Researcher: The target is an Rrf2 family protein from Lachnospiraceae: MKISTKGRYAIKIMIDLAENQKDDFIPLRDIASRQNISEKYLESIIKILVKNKMLLGLRGKGGGYKLVKNPDTYTIADILKVSEDSIAYIESFEDETNSTSSYKTIKMWNKLNSLIDEYLSGITIADLICEDPGNDYVI

The starting design is a 64-residue minibinder: GLPRVTEAEYDVYYNAFMAEYDPLYDEAEAAGRTYLPPDDQAEFDRLSDELKRAEEYVEWAKAQ

A model of the two together, with the target as the first chain:
Amino acid sequence: MKISTKGRYAIKIMIDLAENQKDDFIPLRDIASRQNISEKYLESIIKILVKNKMLLGLRGKGGGYKLVKNPDTYTIADILKVSEDSIAYIESFEDETNSTSSYKTIKMWNKLNSLIDEYLSGITIADLICEDPGNDYVI
Amino acid sequence: GLPRVTEAEYDVYYNAFMAEYDPLYDEAEAAGRTYLPPDDQAEFDRLSDELKRAEEYVEWAKAQ
């Protein structure tokens, strides 16, 4: 099972904005530079996030992107649901009526998908931000 | 070109474009990179610019 690069980069973008926006819109170029991601690929992913109302975009001088809501309101599961084509972490092989052996494992795979979704629904962007209030060192 | 499309046609083209290139970005990341090989990156950039112009047309048309 593999989360796509698009999904991982969507999470990285949300973290980057949460750490850096300081109540201002962040230019696309700054995000791309910090993450070392193609600016045009980054823009493609950000369009998905803006369309789904996770980010606000502002054109022109002083423009860029920022989070719509506080970082503690965005779960990893929500970000992946909008950035991936399918939310199923484990694909079903067949419907329940086609094969006895496939039928025997479908319930197990569906349970696993539910556990993964529950786990990722419990993690917010706020949970992932590195916060070290008494310490200025970086590695 | 692709500049003169409906919003629905734009969405279809955008989704197809991302579906084509997402696996290539998966391969690049597995190799420790965040960019495609030069020829693939150039084509991605070209198509991305075409889609941006198409999006501008869609937004202009909605404002009429």

Where do they meet?

Modeller: Binder helix 1 runs from target K51 and I48, past Y41, to the region around T5. A loop touches target N36, and helix 2 returns along target K40, E43 and K47. The structures, and every verdict on binding, are computed rather than measured.

Researcher: How does binder mutation Y14I compare with the start?

Modeller: It probably matches it. In helix 1, Y14 rests against target I48 and hydrogen-bonds to the backbone of target S44. Isoleucine makes no lasting contact, so those interactions seem to bring little net benefit. Y14 stays.

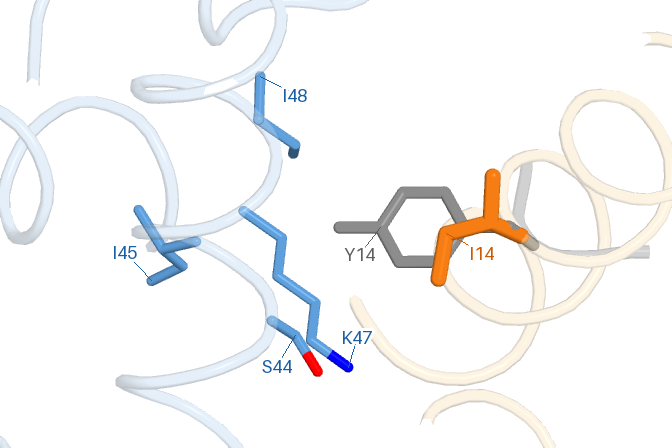
Y14I near target S44, I45, K47 and I48, with the old side chain gray, the new one orange and target residues blue. In every panel, a dashed line is a polar contact in that particular model; the text counts only contacts that most of the models share.

Researcher: Will the target be bound less tightly after Y25L?

Modeller: Yes, far less tightly, by prediction. Y25, in helix 1, lies against target Y41, and the mutant cannot be placed reliably. Leucine is hydrophobic but may lack the broad, flat face that suits a neighbouring ring.

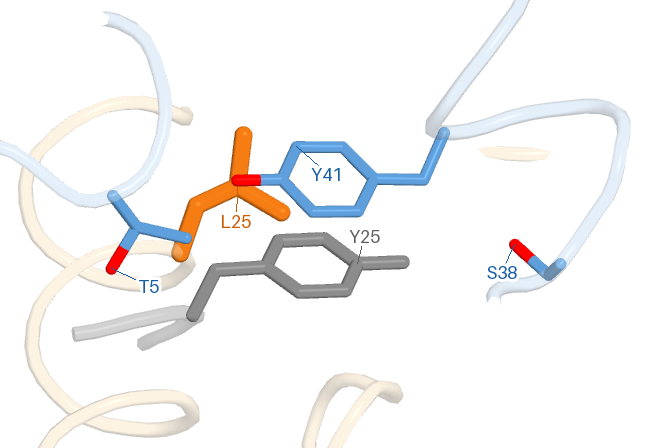
Y25L with target T5, S38 and Y41.

Researcher: Is the binder improved by Y25L/D26I?

Modeller: It appears not; predicted binding worsens greatly. Besides losing the ring, helix 1 loses D26, which touches target K2 and hydrogen-bonds to the side chain and backbone of target T5. No dependable pose emerges. Y25L is very damaging alone, so the cost of D26I is unknown.

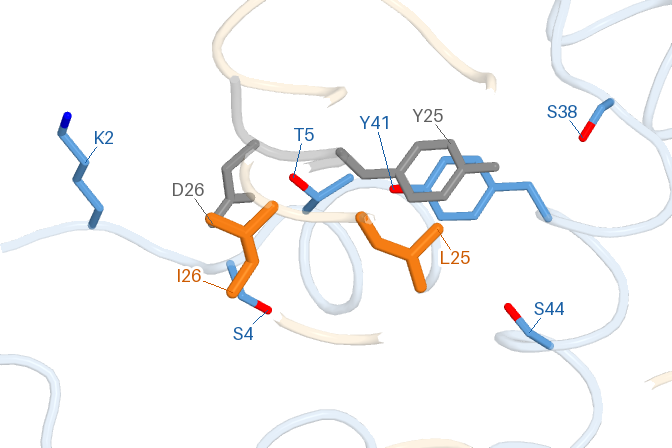
Y25L/D26I with target K2, S4, T5, S38, Y41 and S44.

Researcher: How does Y14E/F44Y look for binding?

Modeller: Unremarkable, with predicted binding about unchanged. E14 trades the tyrosine's contacts for a salt bridge to target K47, which also gains a hydrogen bond from binder Y10. In helix 2, Y44 keeps phenylalanine's packing against target K40 and Y41 and hydrogen-bonds to target S44. However, binder D11 loses its salt bridge to target K51, and binder D22 its hydrogen bond to target Y41. Gains and losses may cancel, and neither mutation is kept.

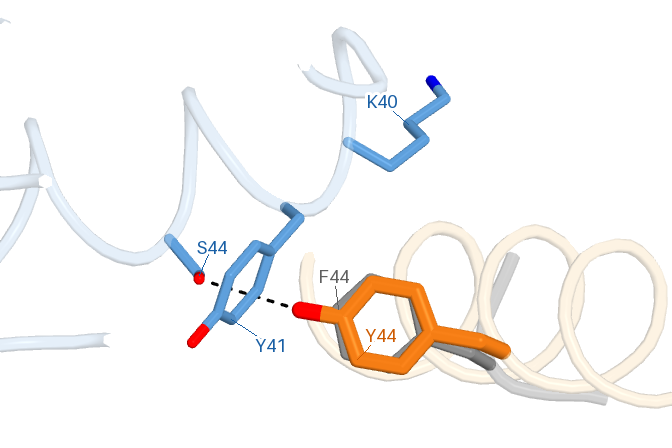
F44Y with target K40, Y41 and S44.

Researcher: Any binding penalty from R33W/E55Y?

Modeller: Yes, a large predicted penalty. Loop residue R33 only grazes target Y9, whereas E55 in helix 2 forms a salt bridge with target K47. Losing that charge pair could matter, as could adding bulk, but the mutant's pose is uncertain and neither mutation can be singled out.

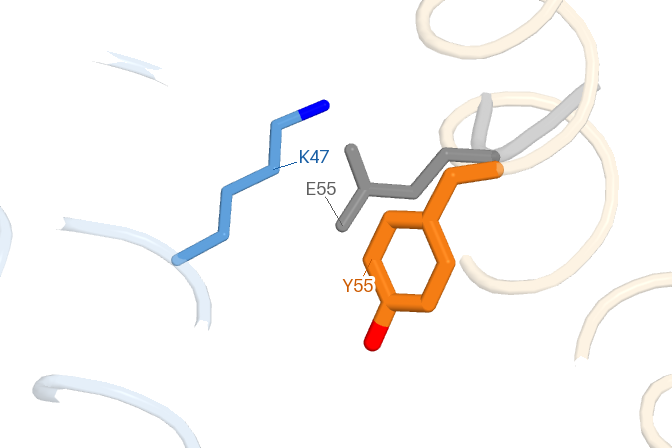
E55Y laid onto the earlier design's pose, beside target K47.

Researcher: Evaluate F44V against the best design so far.

Modeller: It probably underperforms that design, which is still the start. Valine is likely too short to span target K40 and Y41 as F44 does, and its branching suits helices poorly. The mutant has no trustworthy placement.

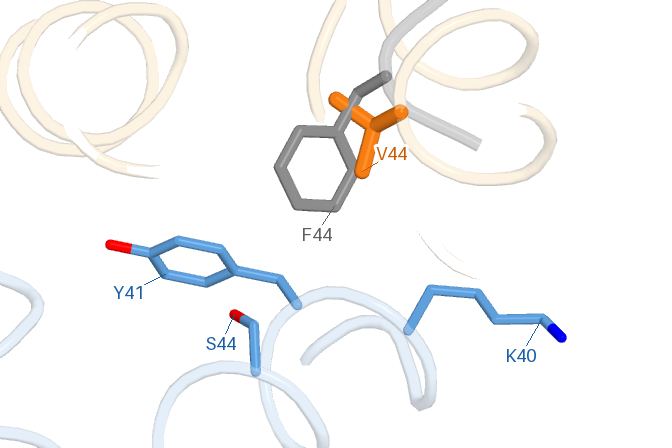
F44V with target K40, Y41 and S44.

Researcher: Will D22Q loosen the hold on the target?

Modeller: No, it is predicted to tighten it. In helix 1, D22 has a salt bridge to target K6 and a hydrogen bond to target Y41. Q22 gives these up and lies against target S4 and K6. Binder M18 gains packing with target K6 and Y41, and binder Y25 with target S38, though binder E29 loses its hydrogen bond to target T5. The longer, neutral side chain may let the helix settle more snugly. D22Q is carried forward.

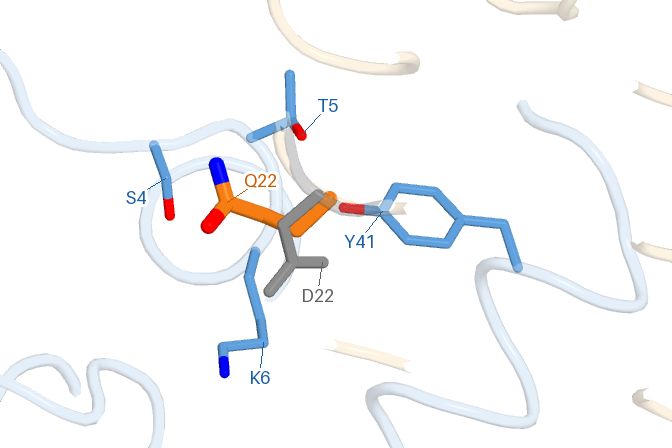
D22Q with target S4, T5, K6 and Y41.

Researcher: Does E29A improve this new design?

Modeller: It appears not; predicted binding hardly changes. E29, late in helix 1, touches target T5 and Y9 and pairs with target R8, while alanine only brushes them. The salt bridge may barely repay the cost of shedding water. E29 stays.

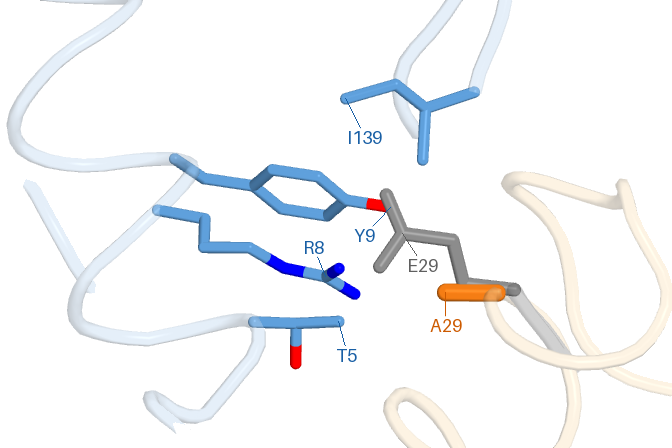
E29A with target T5, R8, Y9 and I139.

Researcher: How does S48E/D49Y look?

Modeller: Poor; computed binding deteriorates sharply. Both helix 2 residues meet target K40, S48 by packing and D49 through a salt bridge. The mutant finds no convincing pose, suggesting that a glutamate next door cannot make up for the original arrangement.

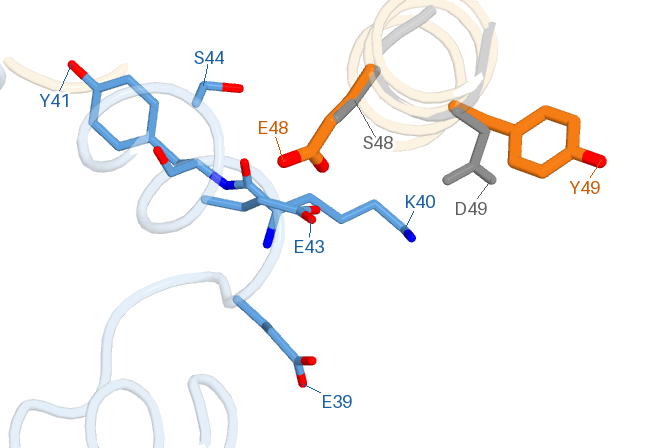
S48E/D49Y laid onto the earlier design's pose, near target E39, K40, Y41, E43 and S44.

Researcher: Any penalty from Y25F/T34V?

Modeller: None; the prediction is a bonus. F25 keeps the ring against target Y41 but loses contact with target S38. In the loop, V34 gives up threonine's hydrogen bond to the backbone of target N36, while extending its packing from target N36 and I37 to S38. Binder D26 gains packing with target T5 and binder E29 a hydrogen bond to target Y9, while binder Y35 leaves target I37. Less polar side chains may suit this patch, though the credit cannot be divided. Both mutations are kept.

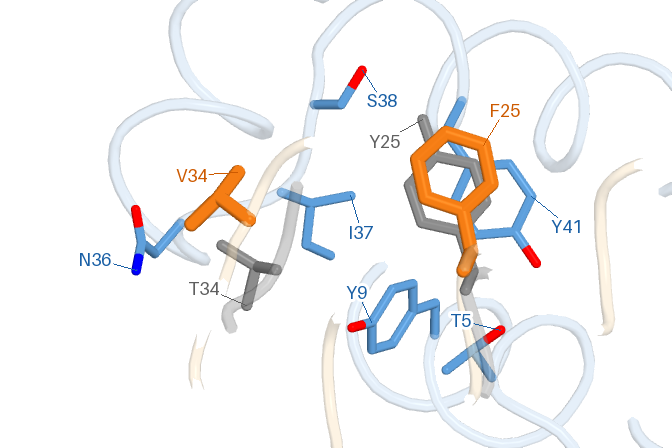
Y25F/T34V with target T5, Y9, N36, I37, S38 and Y41.

Researcher: How does F44N compare with the best design so far?

Modeller: It probably underperforms by a wide margin. A small polar amide replaces the ring covering target K40 and Y41, and no reliable pose remains. Together with F44V, this suggests a need for a large aromatic surface.

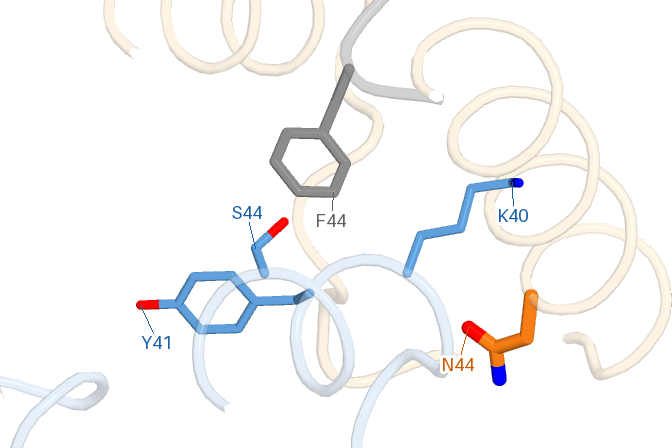
F44N laid onto the earlier design's pose, near target K40, Y41 and S44.

Researcher: Will the target be bound less tightly after D49Y alone?

Modeller: Yes, much less tightly in the prediction. Tyrosine cannot replace the salt bridge to target K40, and the binder's placement becomes uncertain. With S48 intact this time, the lost charge or added bulk at 49 seems enough to do the damage.

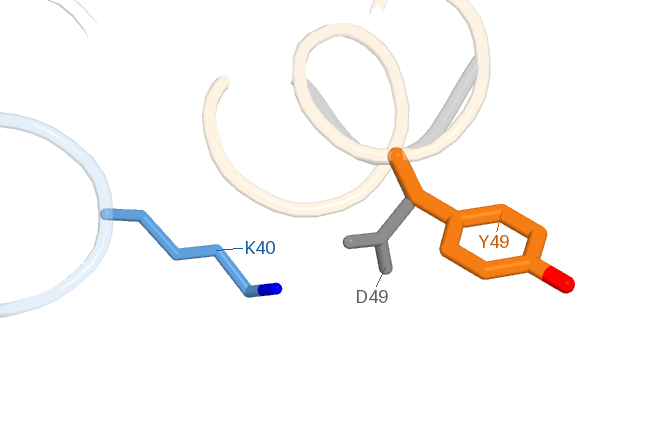
D49Y laid onto the earlier design's pose, beside target K40.

Researcher: Is the binder improved by Y14F?

Modeller: It appears so; predicted binding strengthens. The hydrogen bond to the backbone of target S44 goes, and the ring now nestles against target S44 and K47 as well as I48. Since isoleucine brings no gain, the benefit probably comes from a ring that fits better without its hydroxyl. Y14F is carried forward.

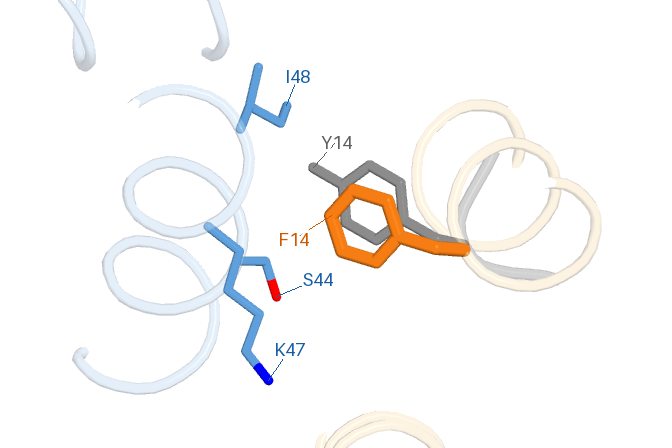
Y14F with target S44, K47 and I48.

Researcher: How does Q22Y look for binding?

Modeller: Unremarkable, with modelled binding much the same. In the current design Q22 touches target S4, and tyrosine also reaches target K6 without evident benefit. The position seems to tolerate quite different neutral side chains. Q22 stays.

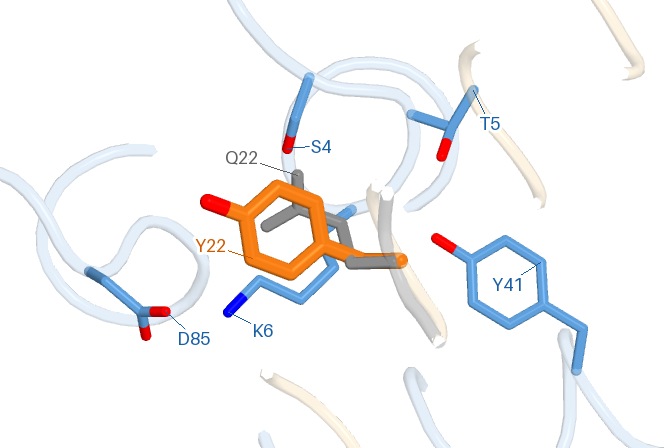
Q22Y with target S4, T5, K6, Y41 and D85.

Researcher: Does D45N carry a binding penalty?

Modeller: None is predicted, and no bonus either. D45, in helix 2, only skims target K40, while asparagine rests against it. The negative charge looks dispensable here, but the mutation is not kept.

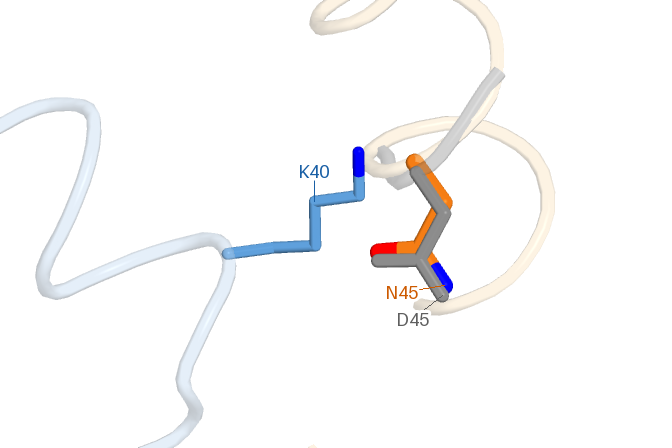
D45N with target K40.

Researcher: Evaluate D45T against the best design so far.

Modeller: It probably falls far short. Threonine also contacts target K40, as asparagine does, so that contact doesn't explain the result. The binder shifts on the target, perhaps because branching close to the backbone disturbs helix 2.

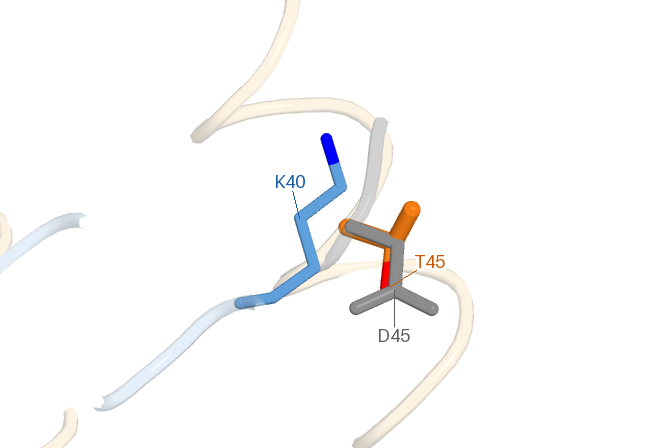
D45T with target K40.

Researcher: Will F25I weaken binding?

Modeller: Yes, binding is expected to be far weaker. The ring against target Y41 is gone, and the mutant has no well-defined pose. As with leucine, hydrophobicity alone seems insufficient.

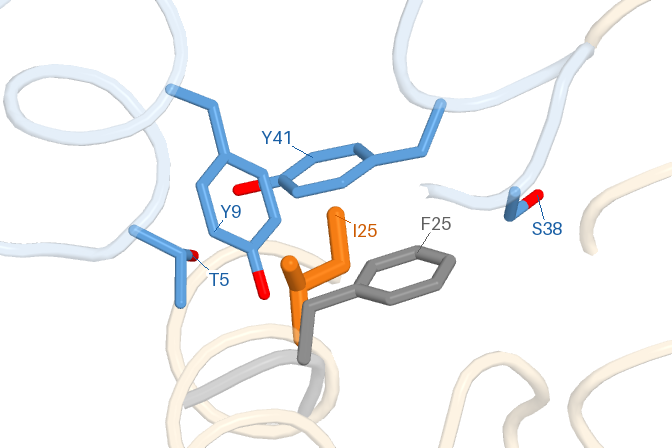
F25I laid onto the earlier design's pose, near target T5, Y9, S38 and Y41.

Researcher: Which design is best overall?

Modeller: The one carrying Y14F/D22Q/Y25F/T34V, which has a confidently modelled interface and is predicted to bind far better than the start: GLPRVTEAEYDVYFNAFMAEYQPLFDEAEAAGRVYLPPDDQAEFDRLSDELKRAEEYVEWAKAQ

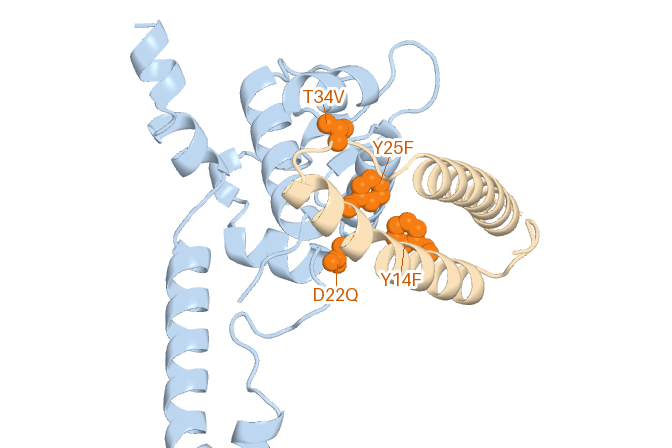
The final complex, with the target pale blue, the binder pale orange and side chains that differ from the start as orange spheres.

Researcher: What does this target want from a binder?

Modeller: The predictions favor aromatic rings at binder positions 25 and 44, against target Y41, and aspartate at 49 to pair with target K40. Around that core, they favor phenylalanine at 14 against target S44, K47 and I48, and neutral glutamine or tyrosine over aspartate at 22. Valine at 34, along the target's N36 to S38 loop, is favored in combination with F25.

Binder position 29 tolerates alanine, and 45 tolerates asparagine. Binder D26 and E55 make polar contacts with target T5 and K47 respectively, though their individual worth is unresolved. The predictions argue against aliphatic replacements at 25, small side chains at 44, threonine at 45, tyrosine at 49 and the R33W/E55Y pair. Overall, they favor close packing around preserved rings and an intact salt bridge to target K40, even at the cost of some hydrogen bonds.